Substitutions in an antibody Fv modelled against a Pyrobaculum protein

A tyrosine near the start of a helix is the most distinctive residue of this site on the target, a thiamine-binding protein domain-containing protein from Pyrobaculum. The same helix presents hydrophobic side chains, a glutamate and arginines, and a neighbouring loop adds a proline, a valine and a phenylalanine. The structures and binding outcomes described here are computed predictions, not measurements.

Target sequence: MDRVVSISVSTPYLVEVIYRRIVGELRSLGKEVEVHVEGNTISLPLIEGVVETVWRVIKTSPSAVFTSIDIK

Starting Fv: VH: QVQLKESGPGLVAPSQSLSITCTVSGLPLSGSHMNWVRQPPGKGLEWLGMIGFLGMEVYNSTLKSRLSISKDNSKSQIFLKMNSLQTIDDARYYCVRMVGDHLTLDYWGQGTLVTVSA VL: QAVVTQESALTTSPGETVTLTCRSSTGAENSRILVNWVQEKPDHLFTGLIGAENKRTPGVPARFSGSLIGDKAALTITGAQTEDEAIYFCALPYGDRVVFGGGTKLTVL

Folding the sequences together gives this model.
Amino acid sequence: MDRVVSISVSTPYLVEVIYRRIVGELRSLGKEVEVHVEGNTISLPLIEGVVETVWRVIKTSPSAVFTSIDIK
Amino acid sequence: QVQLKESGPGLVAPSQSLSITCTVSGLPLSGSHMNWVRQPPGKGLEWLGMIGFLGMEVYNSTLKSRLSISKDNSKSQIFLKMNSLQTIDDARYYCVRMVGDHLTLDYWGQGTLVTVSA
Amino acid sequence: QAVVTQESALTTSPGETVTLTCRSSTGAENSRILVNWVQEKPDHLFTGLIGAENKRTPGVPARFSGSLIGDKAALTITGAQTEDEAIYFCALPYGDRVVFGGGTKLTVL
Repeated sequence: MDRVVSISVSTPYLVEVIYRRIVGELRSLGKEVEVHVEGNTISLPLIEGVVETVWRVIKTSPSAVFTSIDIK
Repeated sequence: QVQLKESGPGLVAPSQSLSITCTVSGLPLSGSHMNWVRQPPGKGLEWLGMIGFLGMEVYNSTLKSRLSISKDNSKSQIFLKMNSLQTIDDARYYCVRMVGDHLTLDYWGQGTLVTVSA
Repeated sequence: QAVVTQESALTTSPGETVTLTCRSSTGAENSRILVNWVQEKPDHLFTGLIGAENKRTPGVPARFSGSLIGDKAALTITGAQTEDEAIYFCALPYGDRVVFGGGTKLTVL
């Protein structure tokens, strides 16, 4: 089973904003990765370079206080 | 060049439903969160809810049971439906664009006045 | 139950620097970075000035800036002009909703 990076967003208002930031950053690095949104959860595959990108987007953003990241 | 225009009924009988349409021109709805905000006469602003660019609907929990927000991207229209209106719902109703990059409530319509007659 | 507090009114003069503040009653200090500042002019003319992370909306004059001061979000007008006379609302996220402050009426004399 392939593992995923799971991002839980405590403020529903921010879910699609964080989605866009992740997708935009991955695209700027030339990575084509499926990013899925279900409810308040954003998920994407655990592959090299993707985890680092997600961490950078989330941890350097003031919005980090509204997120939690888990690898499943 | 960007214009948000609300169109609503003006006058609504008590206990009836409100439907307002916001027509957007000069910008695409893709990449935008669209919000509904109201201002009762002589009072401050109250956020009603939003619909995101992926279609996620978020509602003010105090009003959630009475609200429905939807959109039609092909017509560049956003819709607000509110049930069981009472005089406390008298307000000017605005559609408001929020650009996703920095959550900016940048473009506001002129608003449409809704009065609930007794 | 969440209350967002703003000064009800402030008076300044052309050329002066004035700061408006916005504070949540729940004390969620980190939510301040998501603050929005909105200007209302007659008749019901609303314009977004500042968005999250204190980013100024394109086209908004540089004299408007956002910052975080203590437990508050702040809007500063550096070198106020007479056309800045308006009502200024802040908005903060709270749970699954957005809450507006009561608005500050700024008078420029």

Numbering runs sequentially along each chain and follows no antibody scheme. In the starting design, heavy-chain CDR-H2 lies against target Glu16 and its neighbours, both chains meet target Tyr13, and the light chain covers the target loop from Pro62 to Phe66. Each trial modifies the best design so far, called the parent.

Trial 1 combines heavy-chain Phe53Leu, Gly55Ser and Met56Val, and the variant's predicted affinity sinks far below the parent's. No reliable pose emerges. In the parent, these CDR-H2 residues cluster at target Glu16, with Phe53 also reaching target Tyr19 and Arg20, and Met56 covering target Pro12 and Val15. Smaller side chains may leave this stretch of helix uncovered, although the three effects cannot be separated.

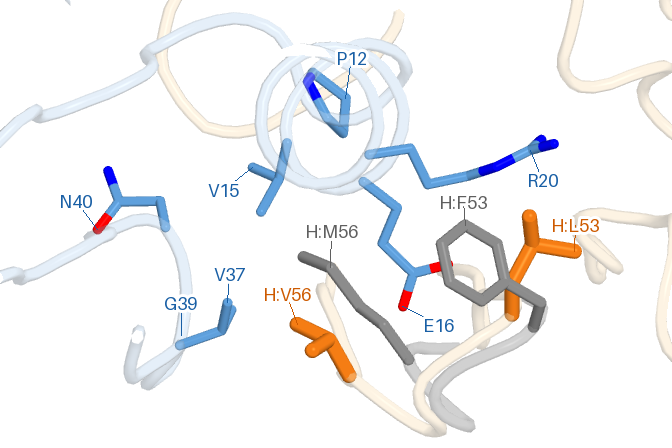
Heavy-chain Met56Val and Phe53Leu near target Pro12, Val15, Glu16 and Arg20, with old side chains gray, new ones orange and target residues blue. Each close-up shows one of several predicted models, with close polar atoms joined by dashes; the text goes by what most predictions agree on, which may be fewer bonds.

Trial 2 makes heavy-chain Leu103Ile, and modelled engagement of the target intensifies. Both isomers rest against target Leu14 and Val17, a hydrophobic patch suited to either. Nearby in CDR-H3, heavy-chain Asp101 gains contact with target Arg20, and heavy-chain His102 gains a hydrogen bond to target Arg21. Branching closer to the backbone may set the loop more favorably. This variant becomes the parent.

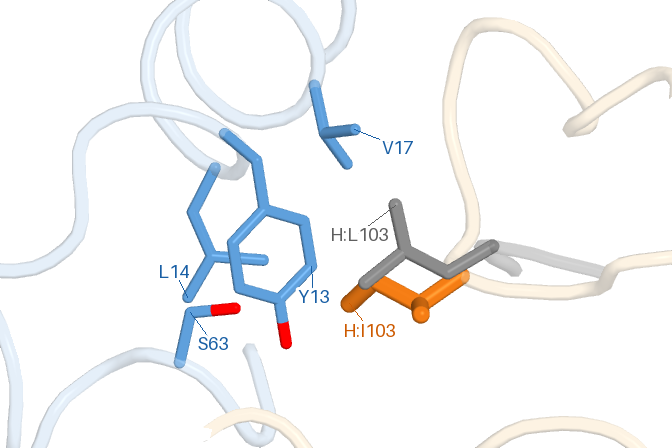
Heavy-chain Leu103Ile beside target Tyr13, Leu14 and Val17.

In trial 3, heavy-chain Leu54Tyr is predicted to make a much poorer binder than the parent. The leucine lies against target Glu16 and Tyr19 and hydrogen-bonds to Glu16 through its backbone, whereas the variant has no dependable pose. Because the substitution stands alone, the loss belongs to it. The larger, rigid ring plausibly cannot fit without disturbing that backbone bond.

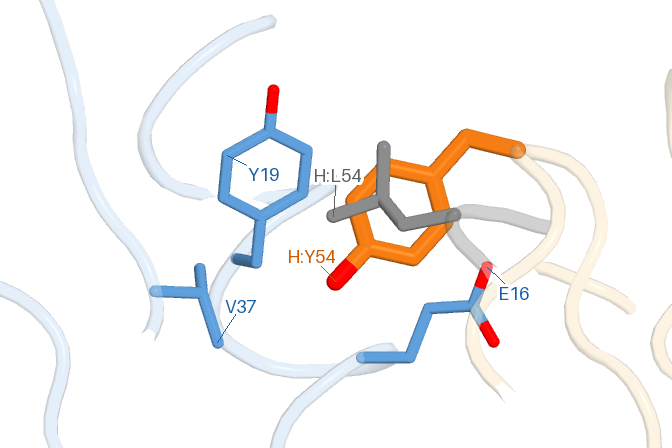
Heavy-chain Leu54Tyr with target Glu16, Tyr19 and Val37.

Trial 4 joins heavy-chain Met56Leu and Ile103Leu with light-chain Ile33Phe, and the set greatly underperforms the parent in prediction. The complex is too uncertain to assign contacts. The return to leucine gives up the earlier gain but was compatible with the starting pose. The further loss may come from branching where methionine extends over target Pro12, Val15 and Glu16, or from added light-chain bulk at target Pro62.

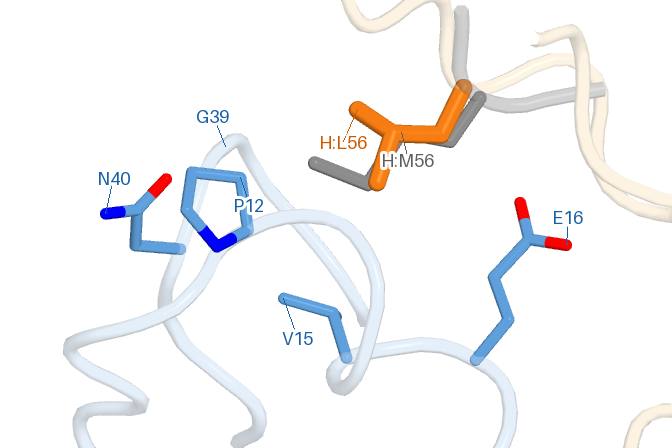
Heavy-chain Met56Leu among target Pro12, Val15 and Glu16.

Carrying heavy-chain Leu54Ile with light-chain Pro93Ile and Asp96Ser, the trial 5 binder is expected to attach far less firmly. It finds no settled position. In the parent's CDR-L3, Pro93 contacts target Tyr13 and Asp96 only grazes target Pro12. Isoleucine preserves the hydrophobicity of heavy-chain Leu54 but alters its shape at target Glu16 and Tyr19, and losing the proline could loosen CDR-L3.

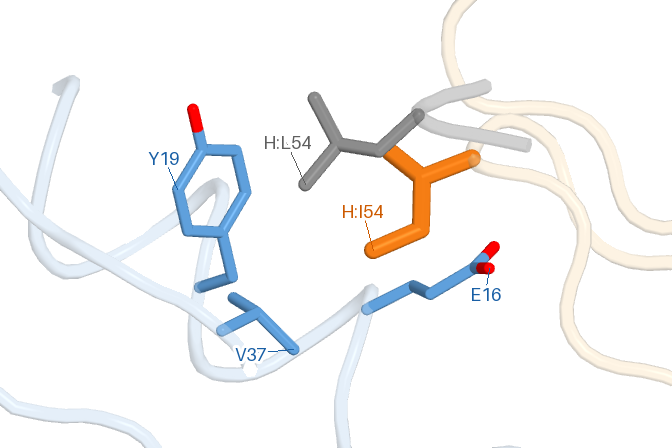
Heavy-chain Leu54Ile next to target Glu16 and Tyr19.

The trial 6 variant, with heavy-chain Leu54Tyr and Gly55Asn and light-chain Gly95Arg, is predicted to bind much worse. No credible complex results. The parent's glycines make only marginal contacts, the heavy-chain one with target Glu16 and the light-chain one with target Thr11 and Pro12. Leu54Tyr already causes a large loss alone, so little is learned about either glycine.

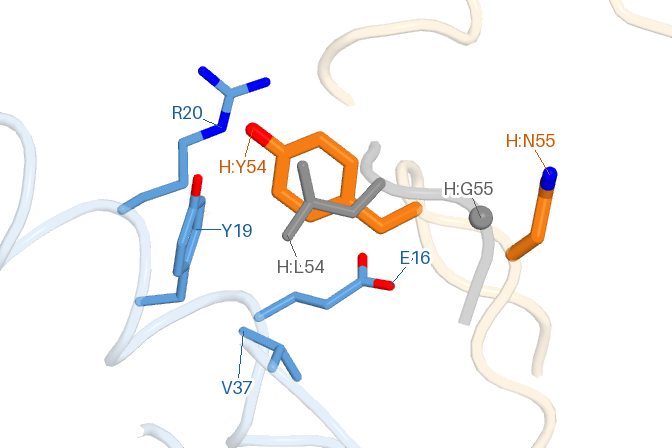
Heavy-chain Leu54Tyr and Gly55Asn near target Glu16, Tyr19 and Arg20.

Trial 7 introduces heavy-chain His33Arg and His102Met with light-chain Pro93Tyr, and computed affinity falls far below the parent's. The pose becomes unreliable. Arginine could in principle pair with target Glu16, but may be too long for the space heavy-chain His33 occupies against that residue and target Val17. Methionine cannot reproduce the histidine side chain's hydrogen bonding near target Arg21, and the light-chain tyrosine may crowd target Tyr13.

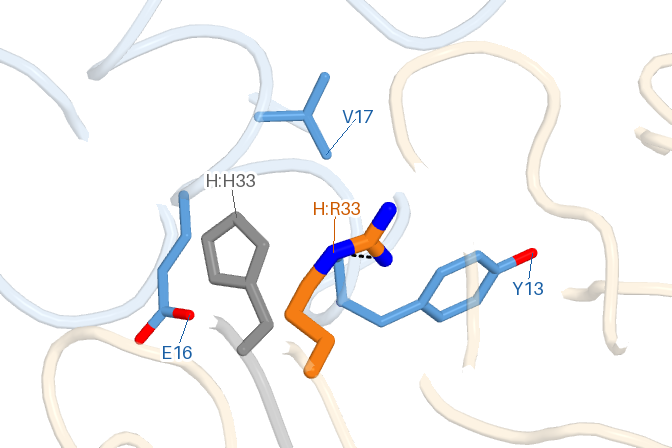
Heavy-chain His33Arg facing target Tyr13, Glu16 and Val17.

With heavy-chain Phe53Tyr and Leu54Ser and light-chain Ile33Val in trial 8, predicted engagement wanes sharply. No well-defined pose remains. The substitutions add a hydroxyl to the ring lying on target Glu16, Tyr19 and Arg20, replace the adjacent leucine with a small polar residue, and shorten the side chain at target Pro62. Reduced hydrophobic coverage is a possible cause.

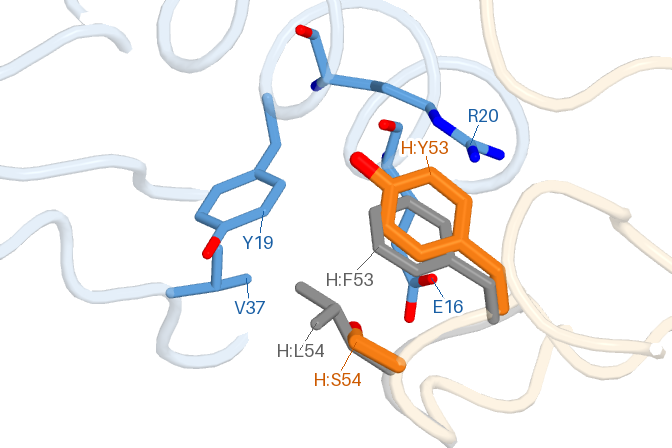
Heavy-chain Phe53Tyr and Leu54Ser, laid onto the parent's pose, with target Glu16, Tyr19 and Arg20.

In trial 9, heavy-chain Gly31Ser and Leu54Thr with light-chain Leu34Ile are predicted to yield a far poorer binder. The variant cannot be placed with confidence. In the parent, heavy-chain Gly31 makes a backbone hydrogen bond to target Arg20, and light-chain Leu34 meets target Pro62 and Phe66. Threonine may cover target Tyr19 less well than leucine, but any of the three changes could contribute.

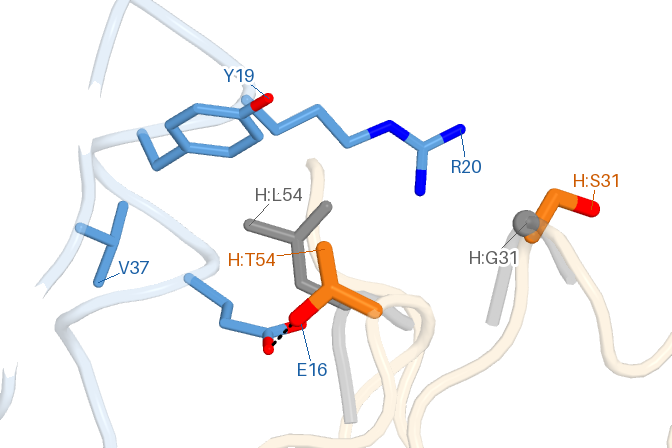
Heavy-chain Leu54Thr and Gly31Ser near target Glu16, Tyr19 and Arg20.

Trial 10 groups heavy-chain Leu54Tyr with light-chain Asn30Val and Gly95Lys, a set that trails the parent widely in predicted binding. Its placement is unresolved. Valine might suit target Val65, which light-chain Asn30 touches, while lysine adds length and charge near target Thr11 and Pro12. Any such effects are masked by the heavy-chain tyrosine.

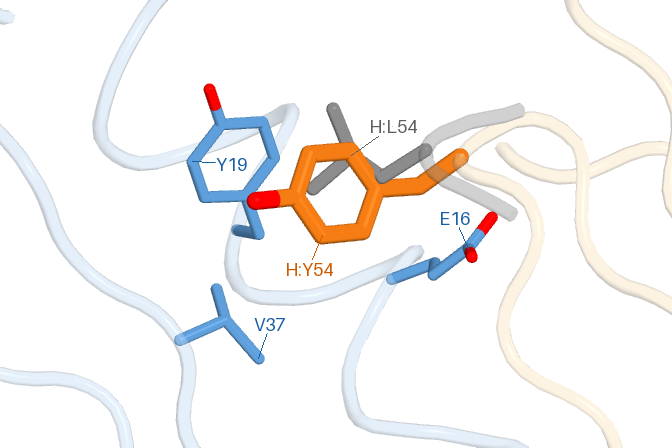
Heavy-chain Leu54Tyr alongside target Glu16 and Tyr19.

Bearing heavy-chain Gly52Ile and Gly100Ser and light-chain Arg97Pro, the trial 11 binder is expected to hold the target much less firmly. No trustworthy pose is obtained. Both glycines only brush the target helix around Glu16, and the arginine has no persistent contact, so lost contacts explain little. Added bulk near the helix or altered loop geometry may be responsible.

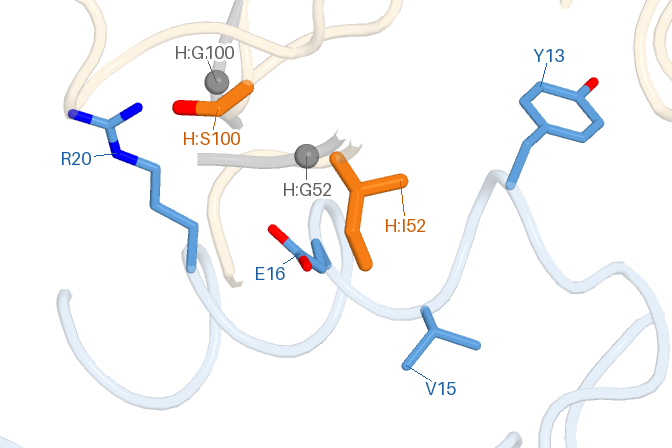
Heavy-chain Gly100Ser and Gly52Ile, laid onto the parent's pose, with target Tyr13, Val15, Glu16 and Arg20.

The trial 12 variant, with light-chain Glu53Phe, Pro93Leu and Arg97Gly, is predicted to bind better. Light-chain Phe53 gives up the glutamate's salt bridge to target Arg21 but keeps target Pro62 and adds Phe66, both suitable partners for an aromatic ring. Light-chain Leu93 maintains contact with target Tyr13, and Gly97 gains a backbone hydrogen bond to it.

The heavy chain also adjusts. Its His33 bonds to the backbone of target Tyr13, its Gly55 bonds to target Glu16, and its Phe53 trades target Tyr19 for Val17, while a few other packing contacts lapse. The gain belongs to the three substitutions jointly, and all pass into the new parent.

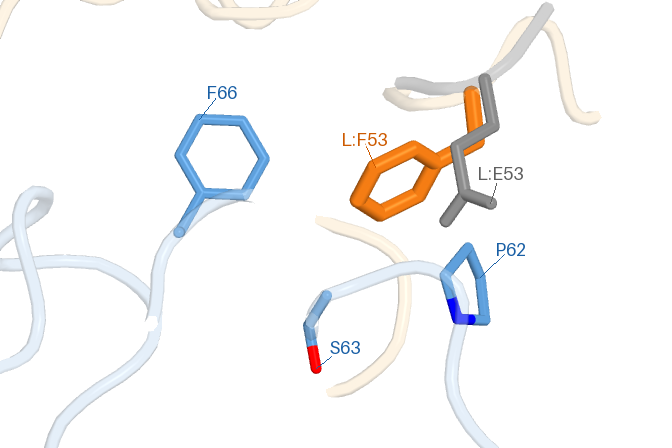
Light-chain Glu53Phe with target Pro62, Ser63 and Phe66, the earlier binder laid onto the new pose.

Trial 13 makes heavy-chain Met98Leu with light-chain Ser31Leu and Phe53Trp, and predicted affinity drops far below the parent's. Heavy-chain Leu98 still meets target Tyr13. The tryptophan hydrogen-bonds to the backbone of target Pro62 and touches Ser63 but leaves Phe66, and light-chain Leu31 loses the serine's faint contact with that loop. Heavy-chain Asn35 gains a hydrogen bond to target Tyr13, while light-chain Tyr94 and Gly97 lose theirs. The new polar contacts apparently do not compensate for those surrendered.

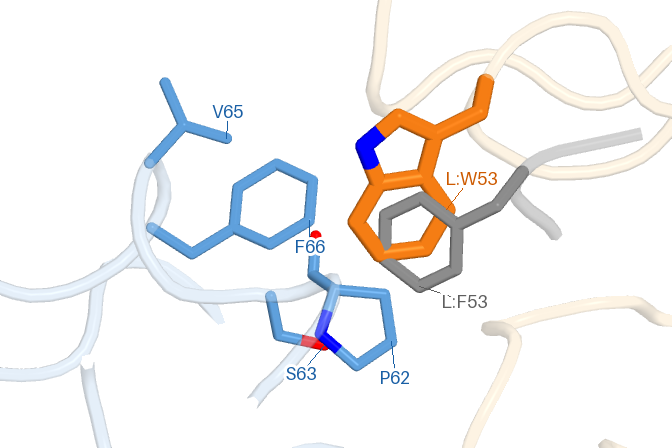
Light-chain Phe53Trp against target Pro62, Ser63, Val65 and Phe66.

Trial 14 brings together heavy-chain Phe53Val and light-chain Arg32Tyr and Phe53Leu, and computed engagement weakens greatly. The variant lacks a convincing pose. It removes one aromatic ring from target Glu16, Val17 and Arg20 and another from target Pro62 and Phe66. It also replaces the arginine that hydrogen-bonds to the backbone of target Val65, so both sides of the interface may suffer.

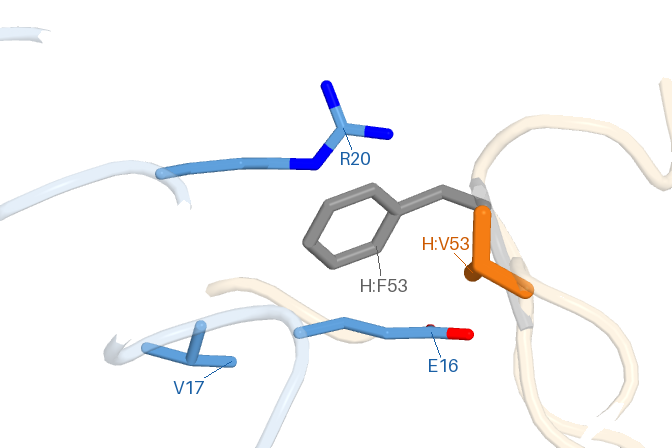
Heavy-chain Phe53Val beside target Glu16, Val17 and Arg20.

In trial 15, heavy-chain Phe53Glu and Val58Met with light-chain Leu93Met are predicted to leave a poorer binder. The glutamate keeps the backbone bond to target Glu16 and forms a salt bridge with target Arg20, but loses the ring's packing. Both new methionines touch target Tyr13, while heavy-chain Met56 releases target Val15. The charge pair may be an inadequate substitute for nonpolar coverage, especially beside an acidic target residue.

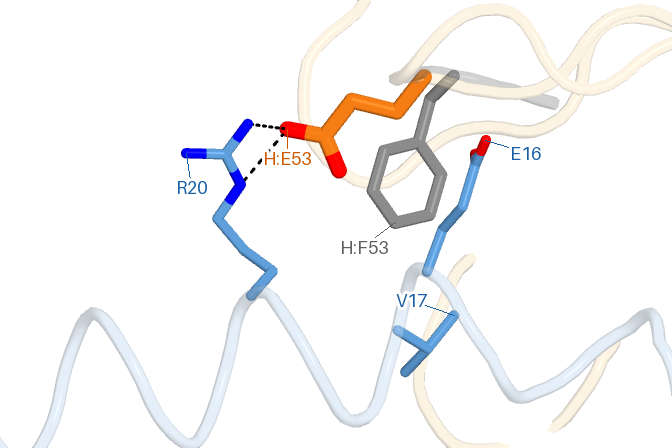
Heavy-chain Phe53Glu with target Glu16, Val17 and Arg20.

Trial 16 tests heavy-chain Gly31Asp, which roughly matches the parent in predicted binding. Like the glycine, the aspartate only skims target Arg20, and no salt bridge forms despite the complementary charges. Heavy-chain Ser30 gains a backbone hydrogen bond to that arginine without evident benefit. The parent is retained.

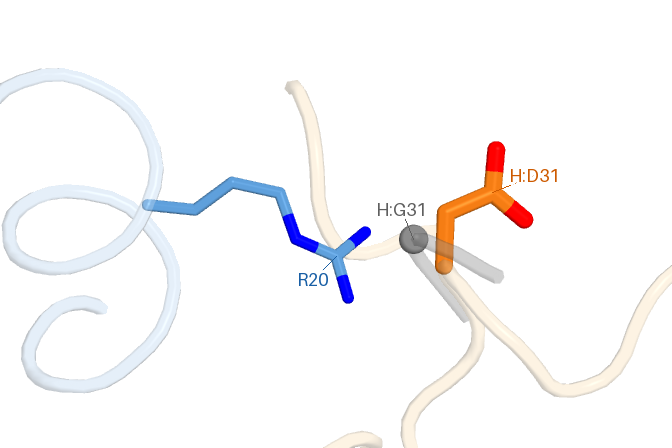
Heavy-chain Gly31Asp near target Arg20.

Carrying heavy-chain Ser30Thr and Gly100Ala and light-chain Val98Ala, the trial 17 binder is expected to attach more firmly. Heavy-chain Thr30 loses the serine's slight contact with target Arg20, and Ala100 lightly touches target Tyr13 as well as Val17. Light-chain Ala98 largely withdraws from target Tyr13. Heavy-chain His33 now packs against that tyrosine and light-chain Asn30 against target Val65 and Phe66, although light-chain Tyr94 and Gly97 lose their backbone bonds to the tyrosine. A small resettling around its ring may explain the gain, which the contacts do not assign to any one substitution. All three are carried forward.

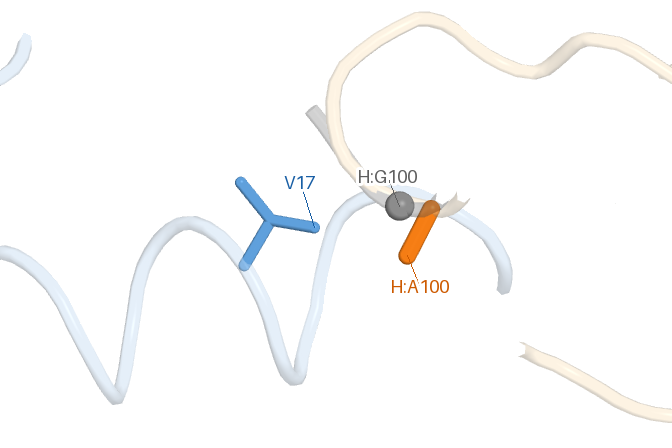
Heavy-chain Gly100Ala next to target Val17.

The trial 18 variant, with heavy-chain Phe53Leu and light-chain Leu93Val and Gly97His, is predicted to bind far worse. Its pose is indeterminate. In the parent, heavy-chain Phe53 covers target Glu16, Val17 and Arg20, and light-chain Leu93 contacts target Tyr13 and bonds through its backbone to target Thr11. Shrinking both could loosen the fit, while histidine may crowd target Pro12 and Tyr13.

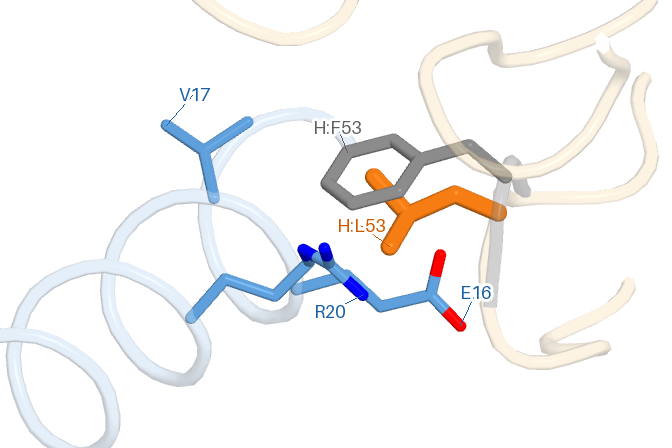
Heavy-chain Phe53Leu near target Glu16, Val17 and Arg20.

The best design overall is that of trial 17, with heavy-chain Ser30Thr, Gly100Ala and Leu103Ile and light-chain Glu53Phe, Pro93Leu, Arg97Gly and Val98Ala. Its predicted binding is far better than that of the start, and its modelled interface is of moderate confidence.

Final Fv: VH: QVQLKESGPGLVAPSQSLSITCTVSGLPLTGSHMNWVRQPPGKGLEWLGMIGFLGMEVYNSTLKSRLSISKDNSKSQIFLKMNSLQTIDDARYYCVRMVADHITLDYWGQGTLVTVSA VL: QAVVTQESALTTSPGETVTLTCRSSTGAENSRILVNWVQEKPDHLFTGLIGAFNKRTPGVPARFSGSLIGDKAALTITGAQTEDEAIYFCALLYGDGAVFGGGTKLTVL

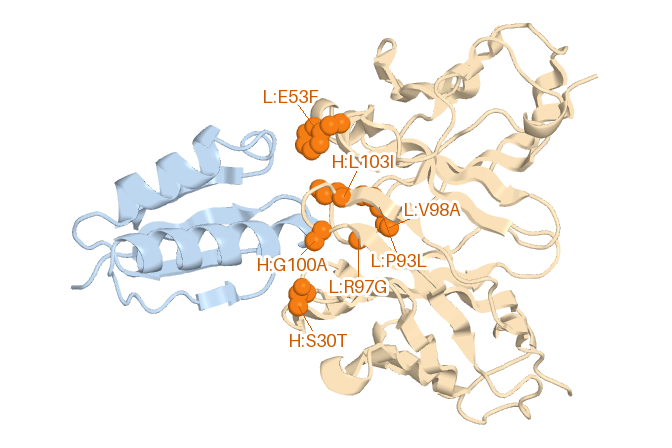
The whole final complex, with the target pale blue, the binder pale orange and side chains that differ from the start as orange spheres.

The predictions favor a mostly hydrophobic enclosure for target Tyr13, formed by heavy-chain His33, Met50, Met98 and Ile103 and light-chain Leu93, with a hydrogen bond from heavy-chain Trp47. Isoleucine, which also meets target Leu14, is preferred to leucine at heavy-chain 103. Small residues at heavy-chain 100 and light-chain 97 and 98 accompany the gains. Target Glu16 is held by backbone hydrogen bonds from heavy-chain Phe53, Leu54, Gly55 and Met56, a segment whose nonpolar side chains cover the surrounding helix. At target Pro62 and Phe66, the favored design places a phenylalanine at light-chain 53, supported on Phe66 by light-chain Asn30, Ile33, Leu34 and Tyr94.

The predictions disfavor tyrosine at heavy-chain 54 most directly. Every variant that alters heavy-chain positions 53 to 56 fares worse, as do those replacing light-chain Phe53, although nearly all carry other changes too. Acidic residues placed near target Arg20 bring no predicted gain, and the results overall favor close nonpolar packing over added charge pairs.